The target is a DUF7831 domain-containing protein.

Target sequence: MNNRKKSKILIFNGFWTEKDVLNFPRGLFVYGDNDAQFGKGGQAIIRDLSNTIGLSTKKYPTHDKNSYYTDKEYEQNIVKINKGIQNIITKSKKYDYVVLPRDGFGTGLSKLPEKAPKTFKYLCEQIEILKQNL

Starting antibody Fv, numbered sequentially along each chain: VH: EVQLVQSGAEVKKPGESLKISCKGSGYTFSSHAIGWVRQMPGKGLEWMGIIRPNSGKTRYSPSFQGQVTISADKSITTAYLQWSSLKASDTAMYYCAREYESRGIYMDHWGQGTLVTVSS VL: DIVMTQTPLSSPVTLGQPASISCRSSQSLGDDDASKDFYWLQQRPGQPPRLLIYEGSKRFSGVPDRFSGSGAGTDFTLKISRVEAEDVGVYYCMQNYRITRTFGGGTKVEIK

Predicted structure:
């Protein structure tokens, strides 16, 4: 039996639609999310489809200051990121591929580089580890 | 043309159950959320909650959590608002409204309203 | 929770004259993007509400250009440059906050 290791990671260029996700059921699409798991802004337009999973990078989908992660809460932020990464790993076992957005996470609506640069650095490191382990 | 057509007016007694409907047409129903709004006689608007018909996922205003049930049947493009036990204070006009979440255009189309009268 | 305070409560206006309606949020909304959570609705007598302005300043389809929205932070304004008879009704501000929607108390615009 041939047990070859293949990269599970695919990078999606541009904006995805629900149709893109429906047309690729063997892929698990990872979208940037919020802790409330609400709204369909940005990458989260696909949240209602079964072959998707959220990775939270902000608290709420709205634009008030309390909706964003900040580095005042760094320790809590990394706990959430770690759990999100573990959830992706677990769910990915049911799929042939894990599809990541080319623009990464936390750079759009979440404004992590501006509002939580330490958290953003940690997130980027964890995503690189995920890419290498899948 | 996007349309939301609600069920007709209701006259009920306290303690009775009720389920009112909001049928969407002219768009892909399952792709857009439906919110419910209460307007008590002579008063302003109160957001009650929202459903995404594709997933069935709901969110309620804290004031309405546990007071009503929001549901949808996407096979007949219809959302519902339901009470298990009506109170006289539930007398109001109830609106459904569509939310185009992916474009950030909330409450872009409204139903005509359903008047619910609960008399003691 | 957010409280949205509208002023004035009633705005009697002569036909063809401007009207200005203010809405104040009880909490600071932060940066310039916060206006994206802010909306204006119109409810004509005997009719359901309709969307006028979304994301603070964008007119919804079919809304005449005499309607304009502006504001930042906690203070938002709806202006009607020249009031017409069809503009009679109650105007509501609305704000998305976290996972909820909150309406202002309404401002009645009437002729005279």

All structures and binding effects described here come from predicted complexes and their interface scores, not from measurements.

## Variant 1: heavy-chain Ser31

Changing heavy-chain serine 31 to methionine makes predicted affinity fall sharply. Ser31, in CDR-H1, only grazes target Glu18 and Lys40. With methionine, the antibody cannot be placed reliably on the target, so there are no new contacts to interpret. A long hydrophobic side chain may be a poor match for this charged edge. The starting antibody remains the working design, on which the next variant is built.

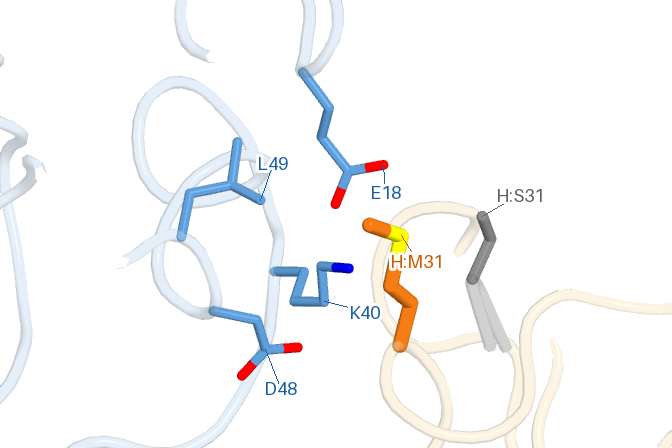
Heavy-chain serine 31 to methionine, with the old side chain in gray, the new one in orange, and target Glu18, Lys40, Asp48 and Leu49 in blue. Here and below, any dashes link polar atoms that lie close in one sampled model; the text follows the consensus of the predictions, so the two can differ.

## Variant 2: light-chain Tyr97

The substitution of light-chain tyrosine 97 to aspartate is far inferior by the score. Tyr97, in CDR-L3, rests against target Asp64, whereas the variant gives no dependable complex. Aspartate removes a broad aromatic surface and would bring one negative charge close to another, and either could explain the loss. Tyrosine stays.

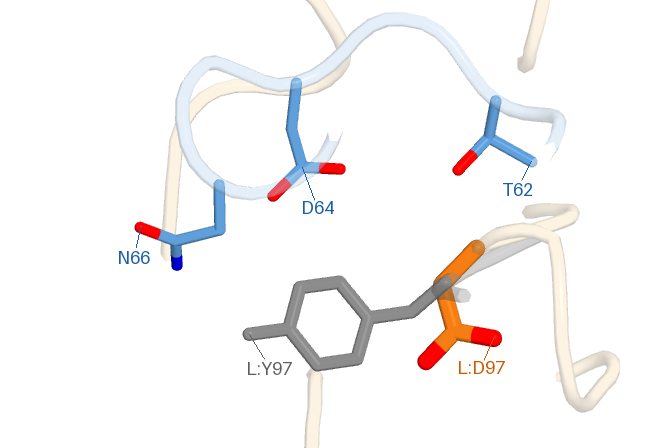
Light-chain tyrosine 97 to aspartate, beside target Thr62, Asp64 and Asn66.

## Variant 3: heavy-chain Arg52 and light-chain Asp37

This variant combines heavy-chain arginine 52 to tyrosine with light-chain aspartate 37 to glutamine, and predicted affinity decreases greatly. Arg52, in CDR-H2, lies against target Phe38, Gly39 and Lys40, near the like charge of target Arg47. Asp37, in CDR-L1, touches target Thr62 and hydrogen-bonds to the backbone and side chain of target His63.

The variant has no convincing bound arrangement. Because separate patches change together, this result alone cannot assign the loss to either substitution. Neither is kept.

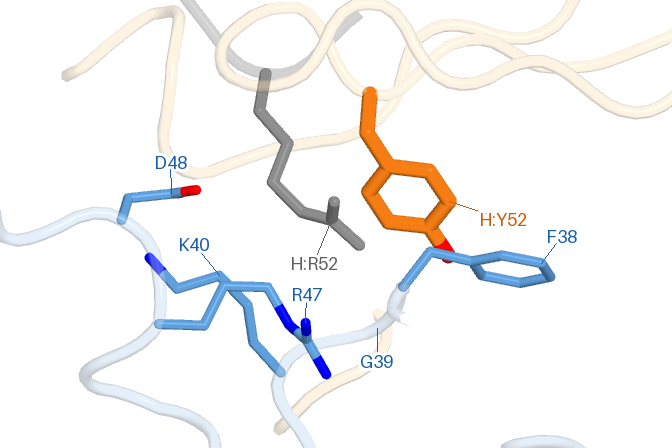
Heavy-chain arginine 52 to tyrosine, among target Phe38, Gly39, Lys40, Arg47 and Asp48.

## Variant 4: heavy-chain Ser30 and Lys57

With heavy-chain serine 30 to threonine and heavy-chain lysine 57 to arginine, predicted affinity rises. In CDR-H1, Ser30 has no consistent partner, and Thr30 only brushes target Asp48. In CDR-H2, Lys57 hardly reaches target Gln37, while Arg57 hydrogen-bonds to it and lies against both it and target Phe38. Arginine's flat guanidinium group suits this mixture of polar and aromatic neighbours, although the substitutions are not tested separately.

Other contacts shift too. Heavy-chain Glu101 gains a hydrogen bond to the target Gly39 backbone, as does light-chain Tyr97 to target Asn66. Heavy-chain Ser55 loses its bond to target Asp48, and heavy-chain Arg52 stops packing against target Gly39 and Lys40, though its charge now lies near that lysine's. Both substitutions enter the working design.

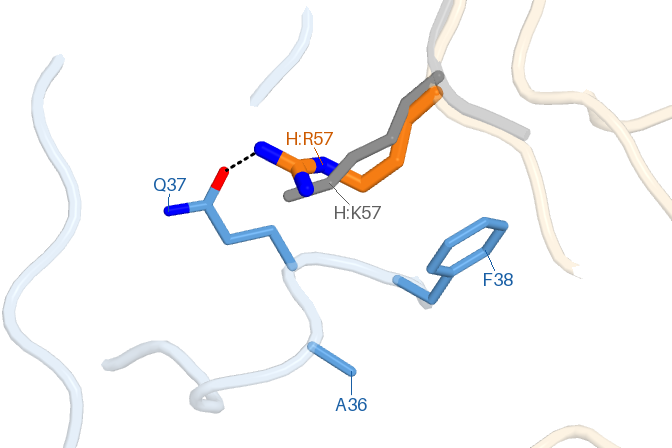
Heavy-chain lysine 57 to arginine, with target Ala36, Gln37 and Phe38.

## Variant 5: heavy-chain Glu99

Shortening heavy-chain glutamate 99 to aspartate increases predicted affinity. Neither residue makes steady contact with the target from this CDR-H3 position, so the contacts do not explain the gain. An indirect effect on the loop's shape is possible. Asp99 is carried forward.

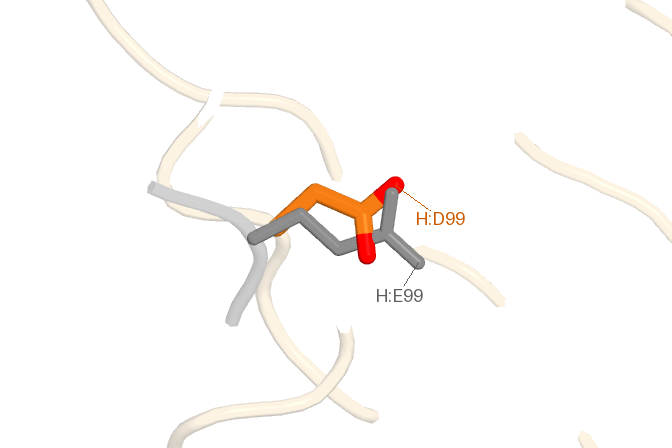
Heavy-chain glutamate 99 to aspartate, with no target residue near enough to draw.

## Variant 6: heavy-chain Thr30 and Arg52

Returning heavy-chain threonine 30 to serine while changing heavy-chain arginine 52 to asparagine gives much lower predicted affinity. Position 30 skims target Asp48 either way. In the current working design, Arg52 lies against target Phe38 and Arg47 and forms a salt bridge with target Asp48. Asn52 still meets Phe38, but loses the Arg47 contact and offers Asp48 a hydrogen bond without an opposing charge.

Nearby, heavy-chain Ser31 and Glu101 lose their hydrogen bonds to target Lys40 and Gly39, respectively, although light-chain Tyr97 gains backbone bonds to target His63 and Asp64. Position 52 seems the likelier cause, but the pairing leaves this unproven. Both substitutions are dropped.

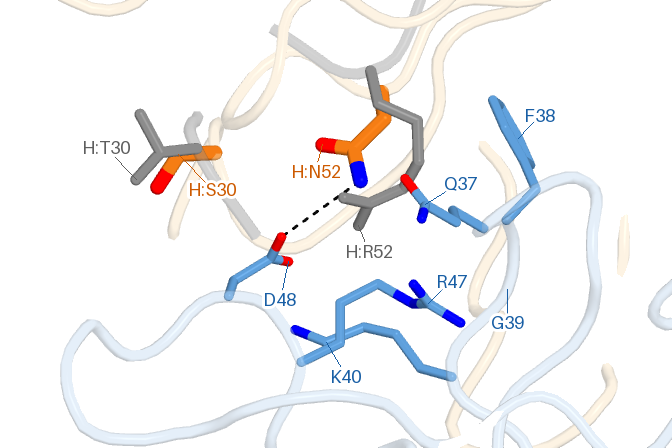
Heavy-chain arginine 52 to asparagine and threonine 30 to serine, near target Phe38, Lys40, Arg47 and Asp48.

## Variant 7: heavy-chain Arg52

Switching heavy-chain arginine 52 to glutamate makes predicted affinity fall steeply. Arg52 sits near the positive charges of target Lys40 and Arg47, so an acid might look attractive here. However, its salt-bridge partner is target Asp48, which glutamate would probably repel. No trustworthy complex emerges to check this reading, and the working design is unchanged.

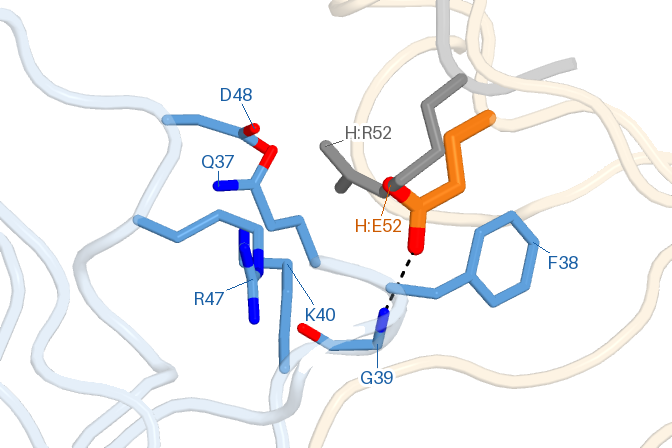
Heavy-chain arginine 52 to glutamate, with target Gln37 through Lys40, Arg47 and Asp48.

## Variant 8: heavy-chain Arg52

Heavy-chain arginine 52 to tyrosine, now made alone, is greatly inferior by the score. A ring could in principle pack against target Phe38, but it cannot replace the salt bridge to target Asp48, and the prediction settles on no clear binding mode. In this background, tyrosine is harmful even without the light-chain substitution of variant 3. Arg52 is retained.

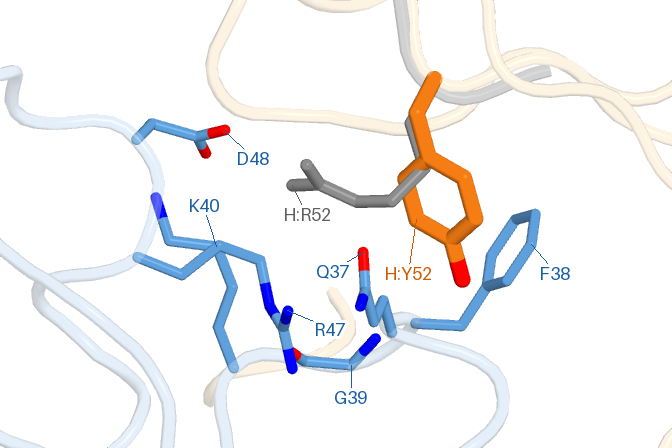
Heavy-chain arginine 52 to tyrosine, shown with target Gln37 through Lys40, Arg47 and Asp48.

## Variant 9: heavy-chain Arg52

On changing heavy-chain arginine 52 to isoleucine, predicted affinity decreases sharply. The antibody's placement becomes too uncertain to assign contacts. Isoleucine is short, branched and nonpolar, and the result suggests that hydrophobic surface near target Phe38 cannot stand in for arginine's reach and its attraction to target Asp48. The substitution is set aside.

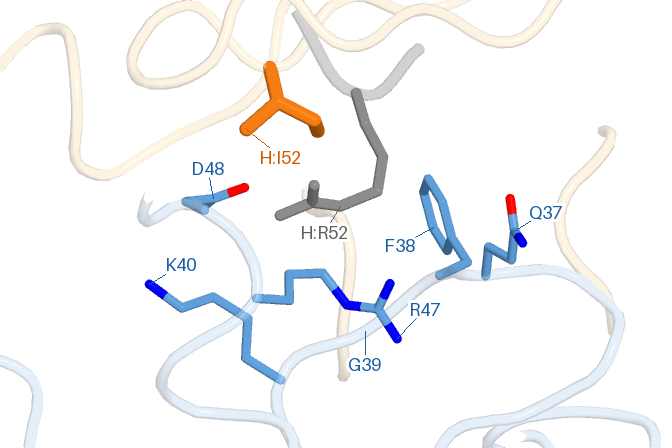
Heavy-chain arginine 52 to isoleucine, near target Phe38, Lys40, Arg47 and Asp48.

## Variant 10: heavy-chain Glu101

With heavy-chain glutamate 101 to serine, predicted affinity is far lower. Glu101 extends from CDR-H3 to lie along target Gly39 and Lys40 and hydrogen-bond to the Gly39 backbone. Serine manages only a glancing contact with Lys40, probably because it lacks the length and charge that suit this spot.

Heavy-chain Tyr100 picks up contacts with target Gly39 and Pro61, while light-chain Asp33 loses its salt bridge to target Lys111. The working design keeps Glu101.

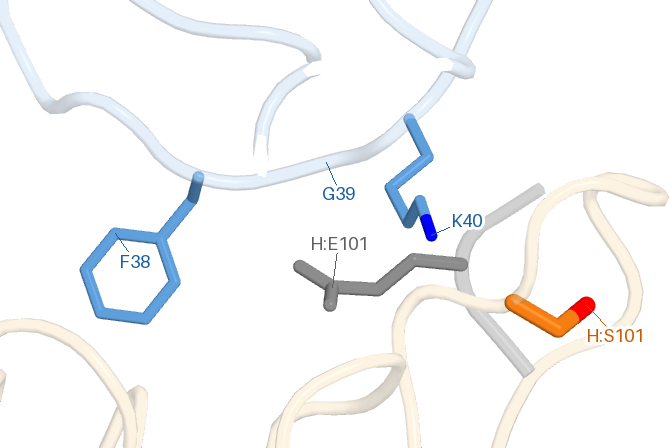
Heavy-chain glutamate 101 to serine, beside target Phe38, Gly39 and Lys40.

## Variant 11: light-chain Asp37

Changing light-chain aspartate 37 to asparagine causes a large fall in predicted affinity. Asparagine has nearly the same shape and would remove a possible repulsion with target Asp64, yet the variant finds no reliable position on the target. The hydrogen bonds to target His63 may depend on the carboxylate, whose oxygens are both acceptors, whereas an amide replaces one with a donor. Asp37 remains.

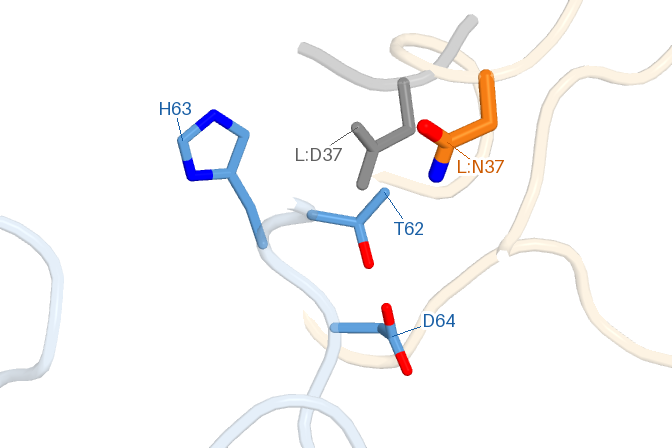
Light-chain aspartate 37 to asparagine, with target Thr62, His63 and Asp64.

## Variant 12: light-chain Arg98

Trimming light-chain arginine 98 to alanine gives a variant that is superior by the score. Arg98, in CDR-L3, leans on target Tyr60 and Asp64, and its backbone hydrogen-bonds to target Thr62. Alanine keeps only the Asp64 contact, so the local contacts do not account for the gain.

Elsewhere, heavy-chain Arg57 trades its hydrogen bond to target Gln37 for bonds to the backbone of target Asp35 and Ala36. Light-chain Tyr97 gains a backbone-to-backbone bond with target His63, while light-chain Asp33 loses its hold on target His63 and Lys111. Removing the bulky side chain may let the whole interface settle differently. Ala98 joins the working design.

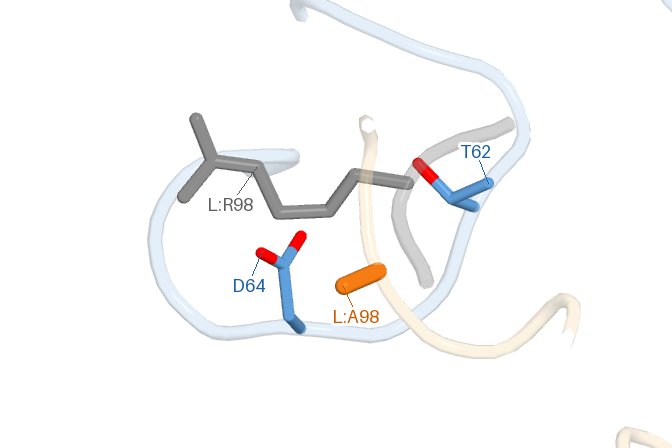
Light-chain arginine 98 to alanine, next to target Thr62 and Asp64.

## Variant 13: heavy-chain Glu101

After the substitution of heavy-chain glutamate 101 to threonine, predicted affinity decreases greatly. Threonine makes no lasting target contact, giving up glutamate's hold on target Gly39 and Lys40. Packing also disappears between heavy-chain Ser102 and target Ile45, and between heavy-chain Asn54 and target Asp48. Together with the serine result, this suggests that a short hydroxyl side chain cannot span the gap. Glutamate stays.

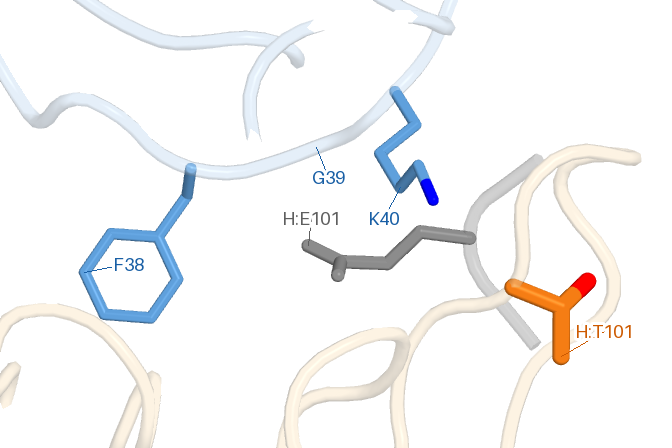
Heavy-chain glutamate 101 to threonine, with target Phe38, Gly39 and Lys40.

## Variant 14: heavy-chain Arg52

Heavy-chain arginine 52 to lysine gives lower predicted affinity, though the loss is milder than with the other replacements here. Lysine preserves the positive charge and the contact with target Phe38. It loses the salt bridge to target Asp48 and the packing against target Arg47, while staying near the latter's like charge. Positive charge therefore appears helpful, but arginine's length and shape seem to matter too. Lysine is not adopted.

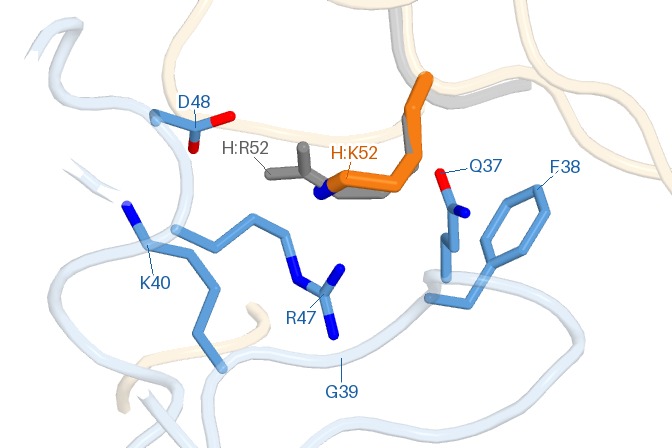
Heavy-chain arginine 52 to lysine, among target Phe38, Lys40, Arg47 and Asp48.

## Variant 15: heavy-chain Ser31 and Thr58

Pairing heavy-chain serine 31 to asparagine with heavy-chain threonine 58 to serine leaves predicted affinity about the same. Before and after, position 31 lightly touches target Lys40 and Asp48, and position 58, in CDR-H2, just reaches target Phe38. Heavy-chain Arg57 loses its bond to the target Asp35 backbone without an evident net cost. These peripheral sites seem to accept small polar alternatives, but neither substitution is carried forward.

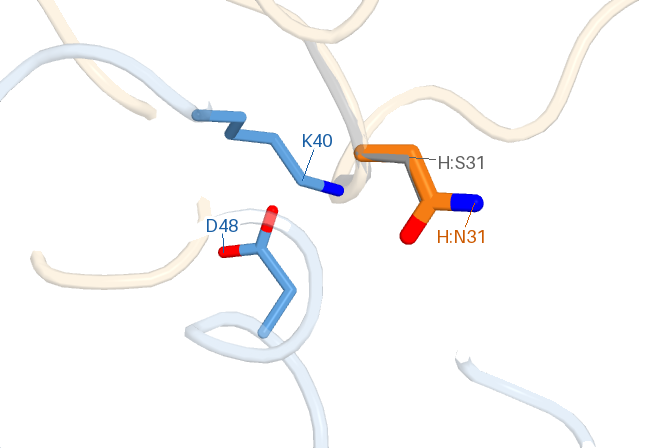
Heavy-chain serine 31 to asparagine, near target Lys40 and Asp48.

## Variant 16: heavy-chain Ile50

With heavy-chain isoleucine 50 to asparagine, predicted affinity falls a long way. Ile50, in CDR-H2, provides a nonpolar surface for the ring of target Phe38, and the variant yields no credible complex. Since asparagine is roughly similar in size, its polarity is the likely problem: burying an amide without a hydrogen-bond partner is costly. Ile50 is kept.

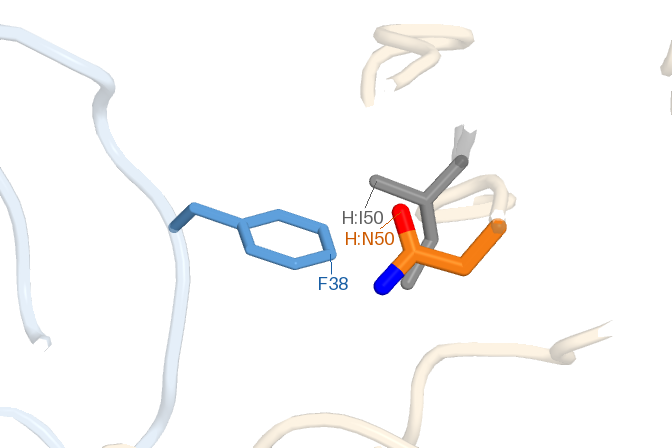
Heavy-chain isoleucine 50 to asparagine, beside target Phe38.

## Variant 17: light-chain Ile99

Light-chain isoleucine 99 to threonine is comparable to the working design by the score. Ile99, in CDR-L3, contacts target Tyr60 and Asn66, while threonine retains only Tyr60. A smaller branched side chain appears sufficient here, but it brings no advantage, and isoleucine stays.

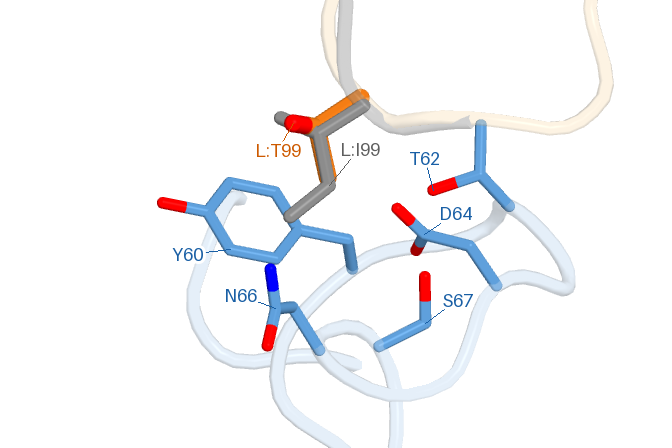
Light-chain isoleucine 99 to threonine, with target Tyr60, Thr62, Asp64, Asn66 and Ser67.

## What the predictions favor

The best design is variant 12, which carries heavy-chain Thr30, Arg57 and Asp99 and light-chain Ala98. Its interface is modelled with confidence, and its predicted affinity is far higher than that of the starting antibody.

Final sequence: VH: EVQLVQSGAEVKKPGESLKISCKGSGYTFTSHAIGWVRQMPGKGLEWMGIIRPNSGRTRYSPSFQGQVTISADKSITTAYLQWSSLKASDTAMYYCARDYESRGIYMDHWGQGTLVTVSS VL: DIVMTQTPLSSPVTLGQPASISCRSSQSLGDDDASKDFYWLQQRPGQPPRLLIYEGSKRFSGVPDRFSGSGAGTDFTLKISRVEAEDVGVYYCMQNYAITRTFGGGTKVEIK

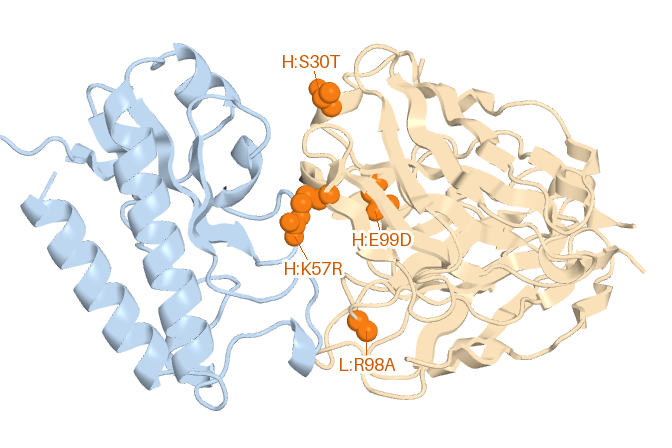
The whole final complex, with the target in pale blue, the antibody in pale orange, and side chains that differ from the start as orange spheres.

The predictions favor a heavy chain that surrounds target Phe38 with nonpolar Ile50 and the long side chains of Arg52, Arg57 and Arg59. Arginine outperforms every alternative tried at heavy-chain position 52, probably because it combines packing with a salt bridge to target Asp48. Heavy-chain Arg57 also reaches the target backbone, although its benefit is seen only together with Thr30. At heavy-chain position 101, the preference is for glutamate, which is long enough to meet target Gly39 and Lys40.

On the light chain, the predictions favor the carboxylate of Asp37 against target His63 and aromatic Tyr97 along target His63 and Asp64. Alanine is preferred to arginine at light-chain position 98, as is aspartate to glutamate at heavy-chain position 99, both apparently for indirect reasons.

By the same predictions, the changes to avoid are a polar amide at heavy-chain position 50, replacement of heavy-chain Arg52, short hydroxyl side chains at heavy-chain position 101, methionine at heavy-chain position 31, a neutral amide at light-chain position 37 and an acid at light-chain position 97. Modest polar substitutions appear tolerated at heavy-chain positions 31 and 58 and light-chain position 99.